Mutations in an antibody Fv modelled against a DUF5329 domain-containing protein

The target was a DUF5329 domain-containing protein from Pseudomonadota: MPHRQNPWAQALAAACLLLSLAAGAQTGSSANTTTTTTEREIQSLFKALQQSGCEFARNGQWYSASEASAHLQRKYSYLQKRALAPTAEDFIARAASQSSMSGKPYLVRCPGQPETHSQRWFEAQLAKTRAAR

The starting Fv, numbered sequentially along each chain, was: VH: EVQLQQSGAELVRPGSSVKISCKGSGYDSFIDAMNWVKQRPGQGLEWIGQIDIYDGNTNYNGKFKGKATLTADKSSSTAYMQLSSLTSEDSAVYFCASFLDLLGIAETFWGQGTSVTVSS VL: DIVLTQSPASLTVSLGQRATISCRASESLRYGGYHYLHWYQQKPGQPPKLLIYRNSKLQSGIPARFSGSGSRTDFTLTINPVEADDVATYYCQQYRNMPITFGGGTKLEIK

Folding the sequences together gives this model.
């Protein structure tokens, strides 16, 4: 059972210094809440991307939303292993906004809409996710 | 940890072709694009081009169009470069490299280099 | 294509002194408030090693005696103080635009 040492479980266990700690509410702002809320928000962004019908440009080529999602999921996995995406904003800034190779912004074009920067598109989706709560 | 392992040295004849490989290991699901760089003995670095390992899309330095052909096999995380119509000008060390700029951190990974010697 | 011109081509300094290496770009490397320039160190028989990214950011594990400065088209790598281990060739690389290009290199030697 190799998964019994999952870091997320150990982090939660470490946060229980005293048994009377109120269910992580006091600790949830940065460590616990960030992990749970960030995962939900980022998964909502991937879902929005996959359902968008938009195309994404990187490194001189246009990609379907599903191709872009696969690329960004690989990039997100890399960032997670290095603790470089603790918030959805960090994911947008480091993964979804620009090429990791050229530094050029990713672009998005959606049916019937003008071309825009990927960063703005993802920021709008995040705001929608937060407003719908 | 990402490691890039290149194929061994090549001794080839003028007019022939050679294909060298670069395999990524130390699992990391993110190698955005594999770059190839030429360095002649005692000389500087020239970027040849890049290939996205997952979709096969390429970008070439115009100086190397027609000389270099980049391919990849995503299932093995291996990139390939074929050099055609070899001349003595193609004798060099060839590096594969991954360049990452993740806003606030940069990572570069380089293969050990593959020496290609074109002997007449 | 963005041409990077390094100067000098070779540089000889005494241990403990300052070394300064220039890289000039044919076009601005600035985008979004950042400069897309790397500095590399390369020793014979080895691949290049990243020293500085985005002009001024010190790579993890690199001694603080290496620094980068400049803006737009004029960039400088400074090594202060120079140590024996710094004997190498130094390259700038831009990645603002494709094709990616490198400077011609600067060989650093110790007197």

All structures were predicted, and every statement about binding was computed from their interfaces rather than measured.

The first round tested VH F30L/VL Y31W. VH F30, in CDR-H1, lay against the target's helical residues H71, R74, K75 and Y78, while VL Y31, in CDR-L1, rested on target P105. Predicted affinity fell, and the starting design remained the incumbent. The complex could not be modelled reliably, so neither a smaller side chain at VH 30 nor a bulkier ring at VL 31 could be singled out.

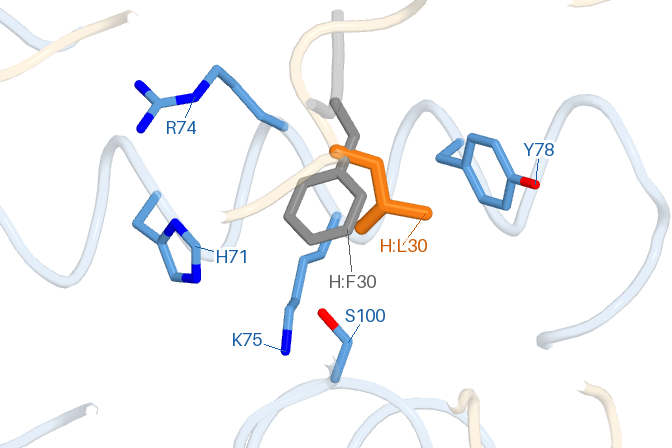
VH F30L beside target H71, R74, K75 and Y78, with the old side chain gray, the new one orange and target residues blue. The close-ups each come from a single predicted structure, whose polar contacts are dashed; some don't hold up in repeat predictions, and the text doesn't count them.

Round 2 introduced VH E107D/VL N97A. The CDR-H3 glutamate formed a salt bridge with target R82, and the CDR-L3 asparagine hydrogen-bonded to target K104. The pair was predicted to be harmful. VH D107 only grazed target Y78 and R82, VL A97 made no lasting contact, and VH L103 lost its backbone hydrogen bond to target R94. Aspartate was probably too short for the bridge, and alanine has no polar side chain to offer.

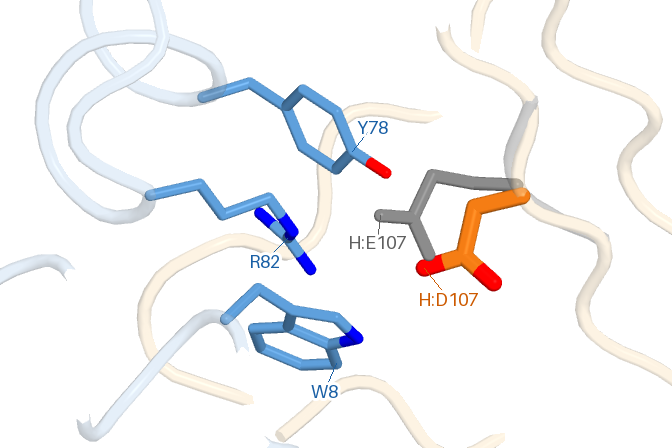
VH E107D near target Y78 and R82, with the old binder superimposed on the new pose.

Next came VH D55N/L103E. VH D55, in CDR-H2, paired with target R58 and both touched and hydrogen-bonded to target Y63. VH L103, in CDR-H3, contacted target A93 and bonded to R94 through its backbone. The variant scored level with the incumbent and was not kept. VH N55 only brushed its former partners, and VH E103 leaned on target R94 without a salt bridge. The acids VH D32 and D52, also paired with target R58, may have cushioned the lost charge.

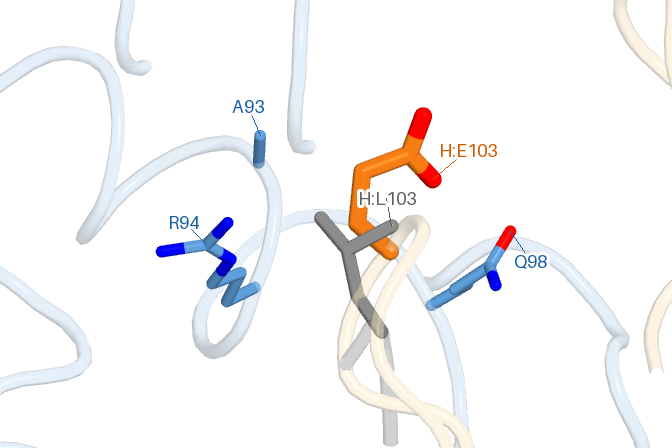
VH L103E near target A93, R94 and Q98.

In round 4, VH F30M/D101T replaced the ring on the target's H71–Y78 helix and a CDR-H3 residue joined backbone to backbone with target S100. The result was a large predicted loss, with no dependable pose. Flexible methionine may have covered the helix poorly, or branched threonine may have distorted the loop.

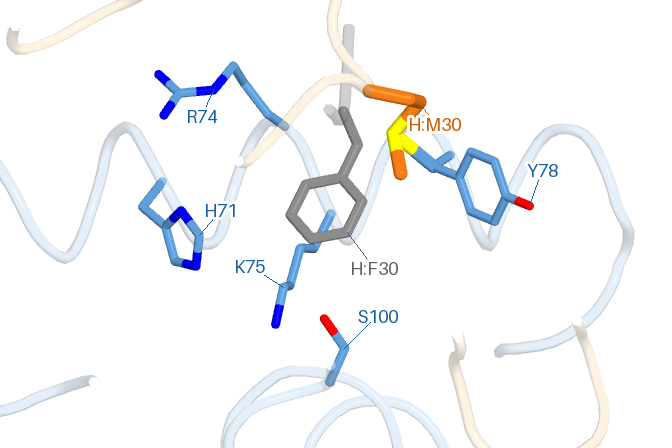
VH F30M with target H71, R74, K75 and Y78.

VH N35D/VL R96S altered two marginal contacts, with target M101 and K104 respectively. It was predicted to be harmless, and the incumbent stayed. VH D35 had no persistent partner, but VL S96 gained a backbone hydrogen bond to target K104, and VH A33 met target M101. VH L103 and VL N97 lost their hydrogen bonds to target R94 and K104, perhaps cancelling those additions.

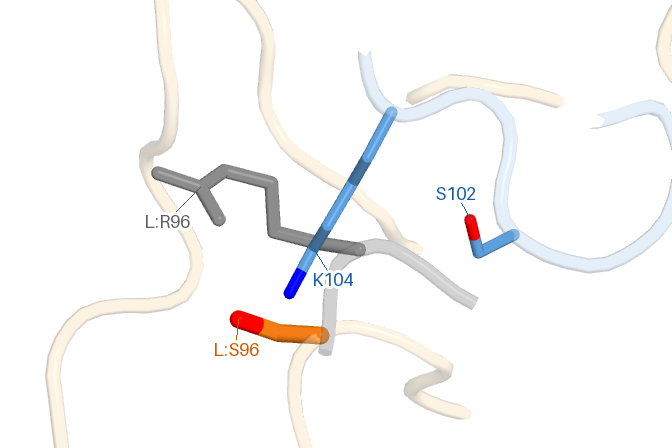
VL R96S beside target S102 and K104.

Round 6 tested VH D32H/D55L. Both aspartates formed salt bridges with target R58; VH D32 also hydrogen-bonded to target S100, and VH D55 to Y63. By the model, this variant was far less likely to bind. Its placement was uncertain, but removing two acids from around the arginine was a plausible cause, as was the poor fit of either replacement.

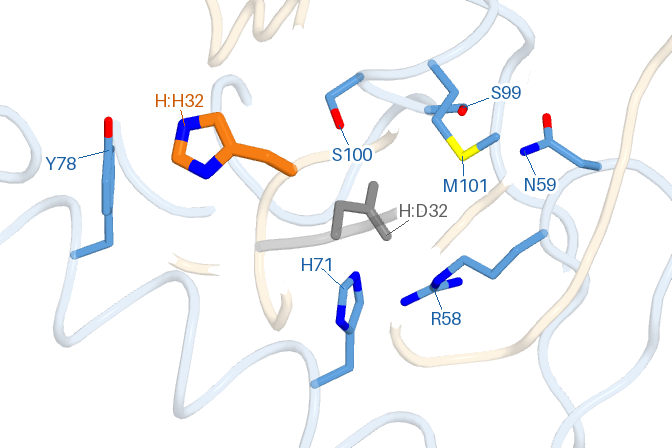
VH D32H near target R58, S100 and M101.

VH F30Y/L100M changed two residues that shared target Y78, the first also covering H71, R74 and K75. Predicted affinity held steady, and neither mutation was adopted. VH Y30 kept the helix contacts and added a hydrogen bond to target H71, while VH M100 still met Y78. Elsewhere, VH L103 lost its bond to target R94 and VL Y95 its contact with S102. Preserving the ring and a hydrophobic neighbour probably explained the tolerance.

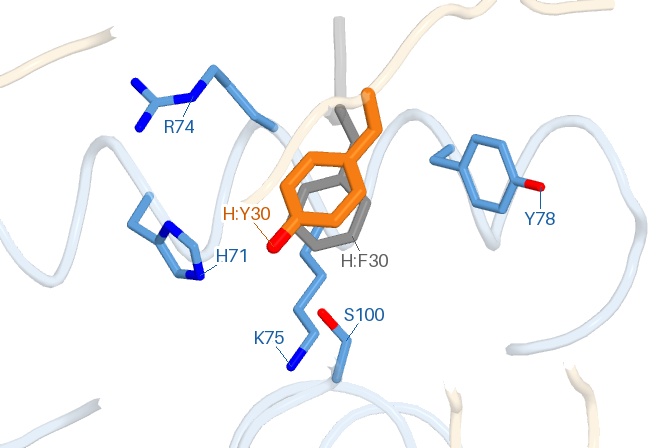
VH F30Y with target H71, R74, K75 and Y78.

Round 8, VH F30P/VL Y31V, replaced the aromatic residues on the target's H71–Y78 helix and on its P105. The variant scored below the incumbent and gave no trustworthy pose. Every variant lacking a ring of the aromatic kind at VH 30 had now fared poorly, suggesting a preference, although each carried a second mutation.

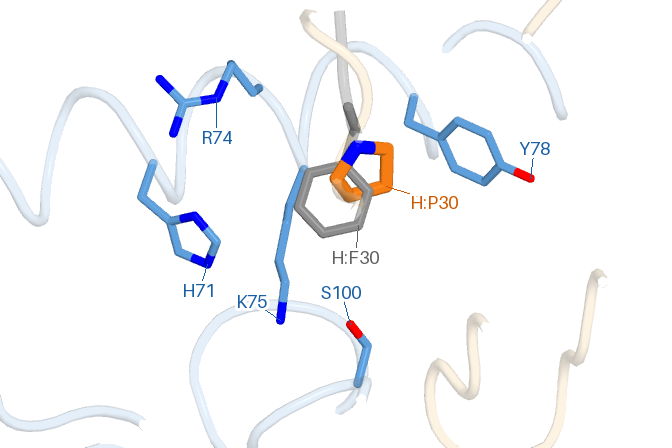
VH F30P with target H71, R74, K75 and Y78.

VH D55I/L102Q followed. The aspartate engaged target R58 and Y63, and the CDR-H3 leucine sat against target Y78 and L79. Predicted affinity fell sharply, and the binding mode was unresolved. A polar amide may have suited that hydrophobic patch badly. Alternatively, VH 55 may have needed a small polar residue, since asparagine had been tolerated whereas leucine and isoleucine both appeared in heavy predicted losses.

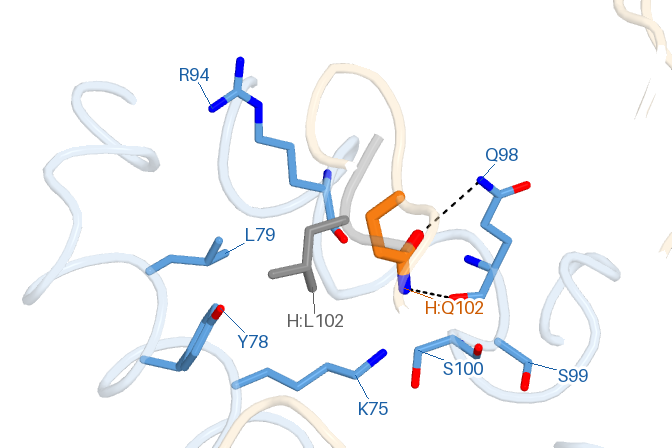
VH L102Q near target Y78, L79 and R94.

Round 10 combined VH G104D/VL R96D. The CDR-H3 glycine had no regular partner, and the CDR-L3 arginine only skimmed target K104. This brought a large predicted gain, and the variant became the incumbent. VH D104 formed a salt bridge with target R94, and VL D96 made both a salt bridge and a backbone hydrogen bond with K104. The pose shifted, bringing VH D28, A33 and D101 against target K81, M101 and G103, respectively. VH L102 left target Y78, and VH L103 and VL N97 lost their hydrogen bonds. Charge complementarity was the likely reason for the gain. Serine at VL 96 had made the backbone bond without a net benefit, which pointed toward the new charges, though their shares could not be separated.

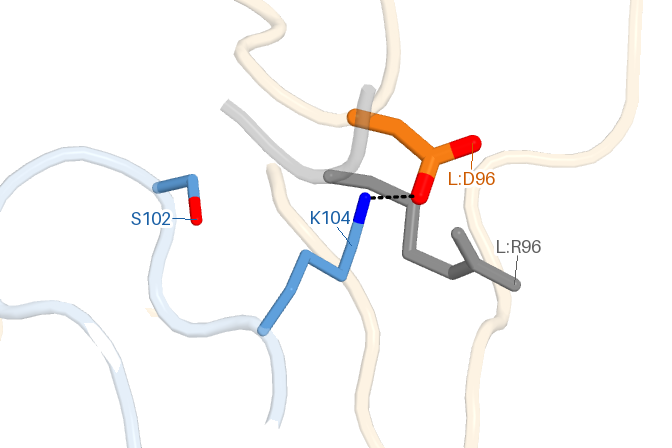
VL R96D beside target S102 and K104.

On this background, VH L102F/L103G replaced leucines touching target L79 and A93, respectively. The pair was predicted to be helpful and was carried forward. The pose moved again, and VH F102 nestled among target K75, Y78, L79, R94 and S100, with a backbone hydrogen bond to Q98. VH G103 only grazed target Q98, while VH D28 and F30 lost contact with K81 and H71. The ring probably filled the site more fully, and glycine may have let the loop adjust.

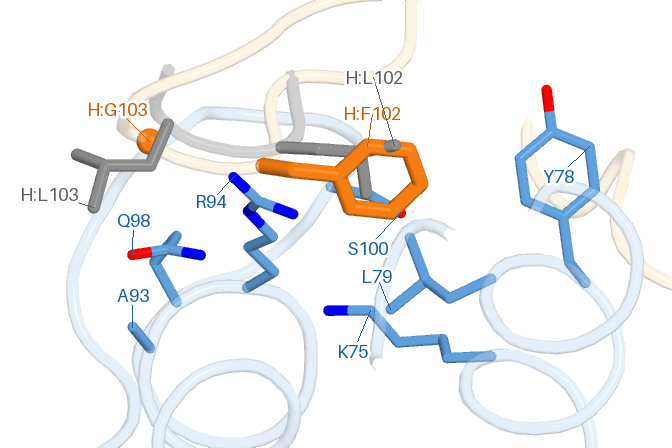
VH L102F/L103G among target K75, Y78, L79, A93, R94, Q98 and S100.

Round 12 tested VH F102L/VL G32E, exchanging that newly seated ring and a CDR-L1 glycine with no stable contact. The variant scored about the same as the incumbent and was set aside. VH L102 retained target L79, R94 and the backbone bond to Q98, and VL E32 hydrogen-bonded to target H117. VH D32, D52 and D55 all lost their salt bridges with target R58, while VH D32 and L100 gained contact with S100, and VH E107 with L84. These changes may have offset one another, so the previous gain could not be assigned to phenylalanine alone.

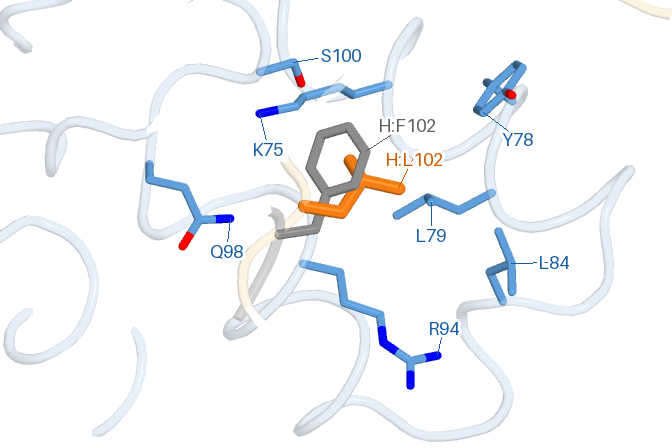
VH F102L among target K75, Y78, L79, R94 and Q98.

VH F99N/I105L changed two CDR-H3 residues, the first lightly touching target S100 and the second lying against L84 and R94. A predicted loss followed. VH N99 brushed target S100 and M101, and VH L105 kept the isoleucine's partners. The contacts did not explain the decline.

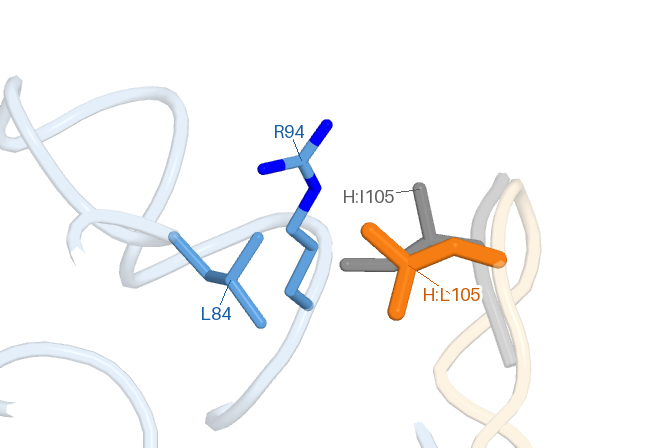
VH I105L beside target L84 and R94.

In round 14, the mutations were VH D101E/VL Y95F. The aspartate contacted target G103 and shared a backbone hydrogen bond with S100, and the CDR-L3 tyrosine rested on target S102. The model made this variant less likely to bind. VH E101 kept its contacts and pressed against target S100, but VL F95 only skimmed M101 and S102, and VH F102 lost its bond to Q98. The longer acid or the missing hydroxyl may have unsettled the fit around this target loop.

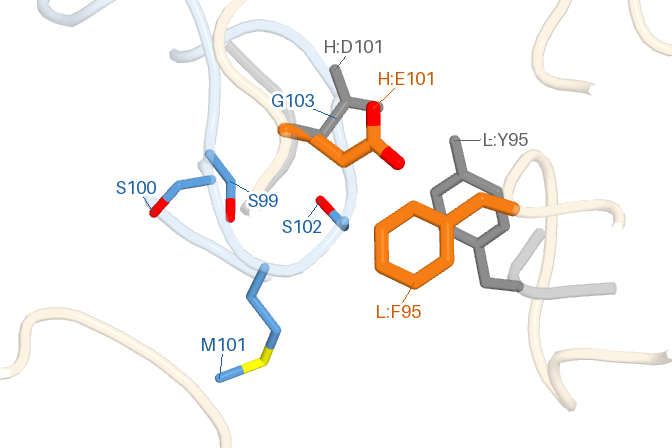
VH D101E/VL Y95F along target residues S99 to G103.

VL Y31D/Y36F altered two CDR-L1 tyrosines. VL Y31 lay against target K104 and P105, while VL Y36 touched G103 and K104 and hydrogen-bonded to the G103 backbone. Predicted affinity was essentially unchanged, so the incumbent stood. VL D31 traded the proline contact for a salt bridge with target K104, VL F36 kept its contacts without the hydrogen bond, and VH D101 gained contact with target S100. The new charge pair may have compensated for what was lost.

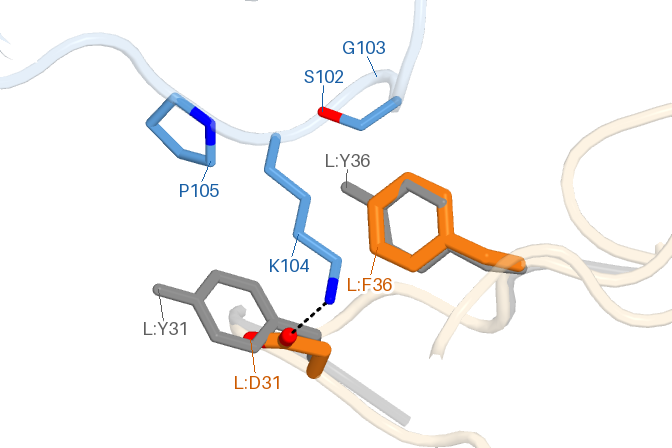
VL Y31D/Y36F beside target G103, K104 and P105.

Round 16 introduced VH D52A/L100Y, replacing a CDR-H2 salt bridge to target R58 and a CDR-H3 contact with Y78. The pair was predicted to be harmless but was not retained. VH A52 lost touch with the target, whereas VH Y100 reached both Y78 and S100. VH D32 also lost its bridge to target R58, and VH D55 its hydrogen bond to Y63. The larger ring may have made up the difference, or these polar contacts may have contributed little.

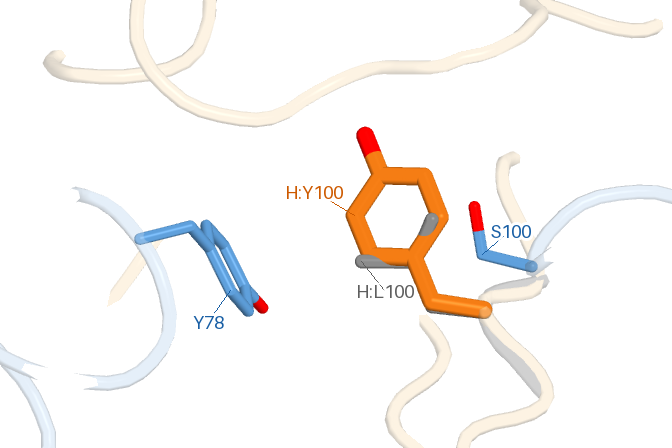
VH L100Y beside target Y78 and S100.

The best design came from round 11 and carried VH L102F/L103G/G104D and VL R96D. It scored far above the starting Fv, with a confidently predicted interface, and its sequence was: VH: EVQLQQSGAELVRPGSSVKISCKGSGYDSFIDAMNWVKQRPGQGLEWIGQIDIYDGNTNYNGKFKGKATLTADKSSSTAYMQLSSLTSEDSAVYFCASFLDFGDIAETFWGQGTSVTVSS VL: DIVLTQSPASLTVSLGQRATISCRASESLRYGGYHYLHWYQQKPGQPPKLLIYRNSKLQSGIPARFSGSGSRTDFTLTINPVEADDVATYYCQQYDNMPITFGGGTKLEIK

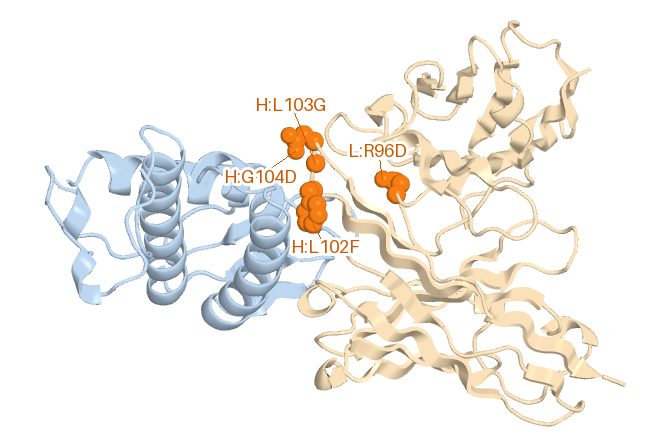
The final complex, with the target pale blue, the binder pale orange and side chains differing from the start as orange spheres.

Overall, the predictions favored acids facing the target's basic residues, most clearly VH D104 at R94 together with VL D96 at K104. Glutamate at VH 107 appeared to supply the reach needed for target R82. VH D32, D52 and D55 surrounded target R58, although those bridges could be lost without a predicted penalty when other contacts formed.

The target's helical surface around Y78 and L79 favored hydrophobic side chains: leucine, methionine or tyrosine at VH 100, and phenylalanine or leucine at VH 102, followed by glycine at VH 103. VH I105 covered target L84, while VH D101 and VL Y31, Y36 and Y95 held the target's S100–P105 loop. An aromatic residue at VH 30 seemed preferred in the starting pose, though it was not among the final design's firm contacts.

The predictions argued against aliphatic residues at VH 55, glutamine at VH 102, a shorter acid at VH 107, and replacing VH D101. Because mutations always came in pairs, each of these cautions remained an inference.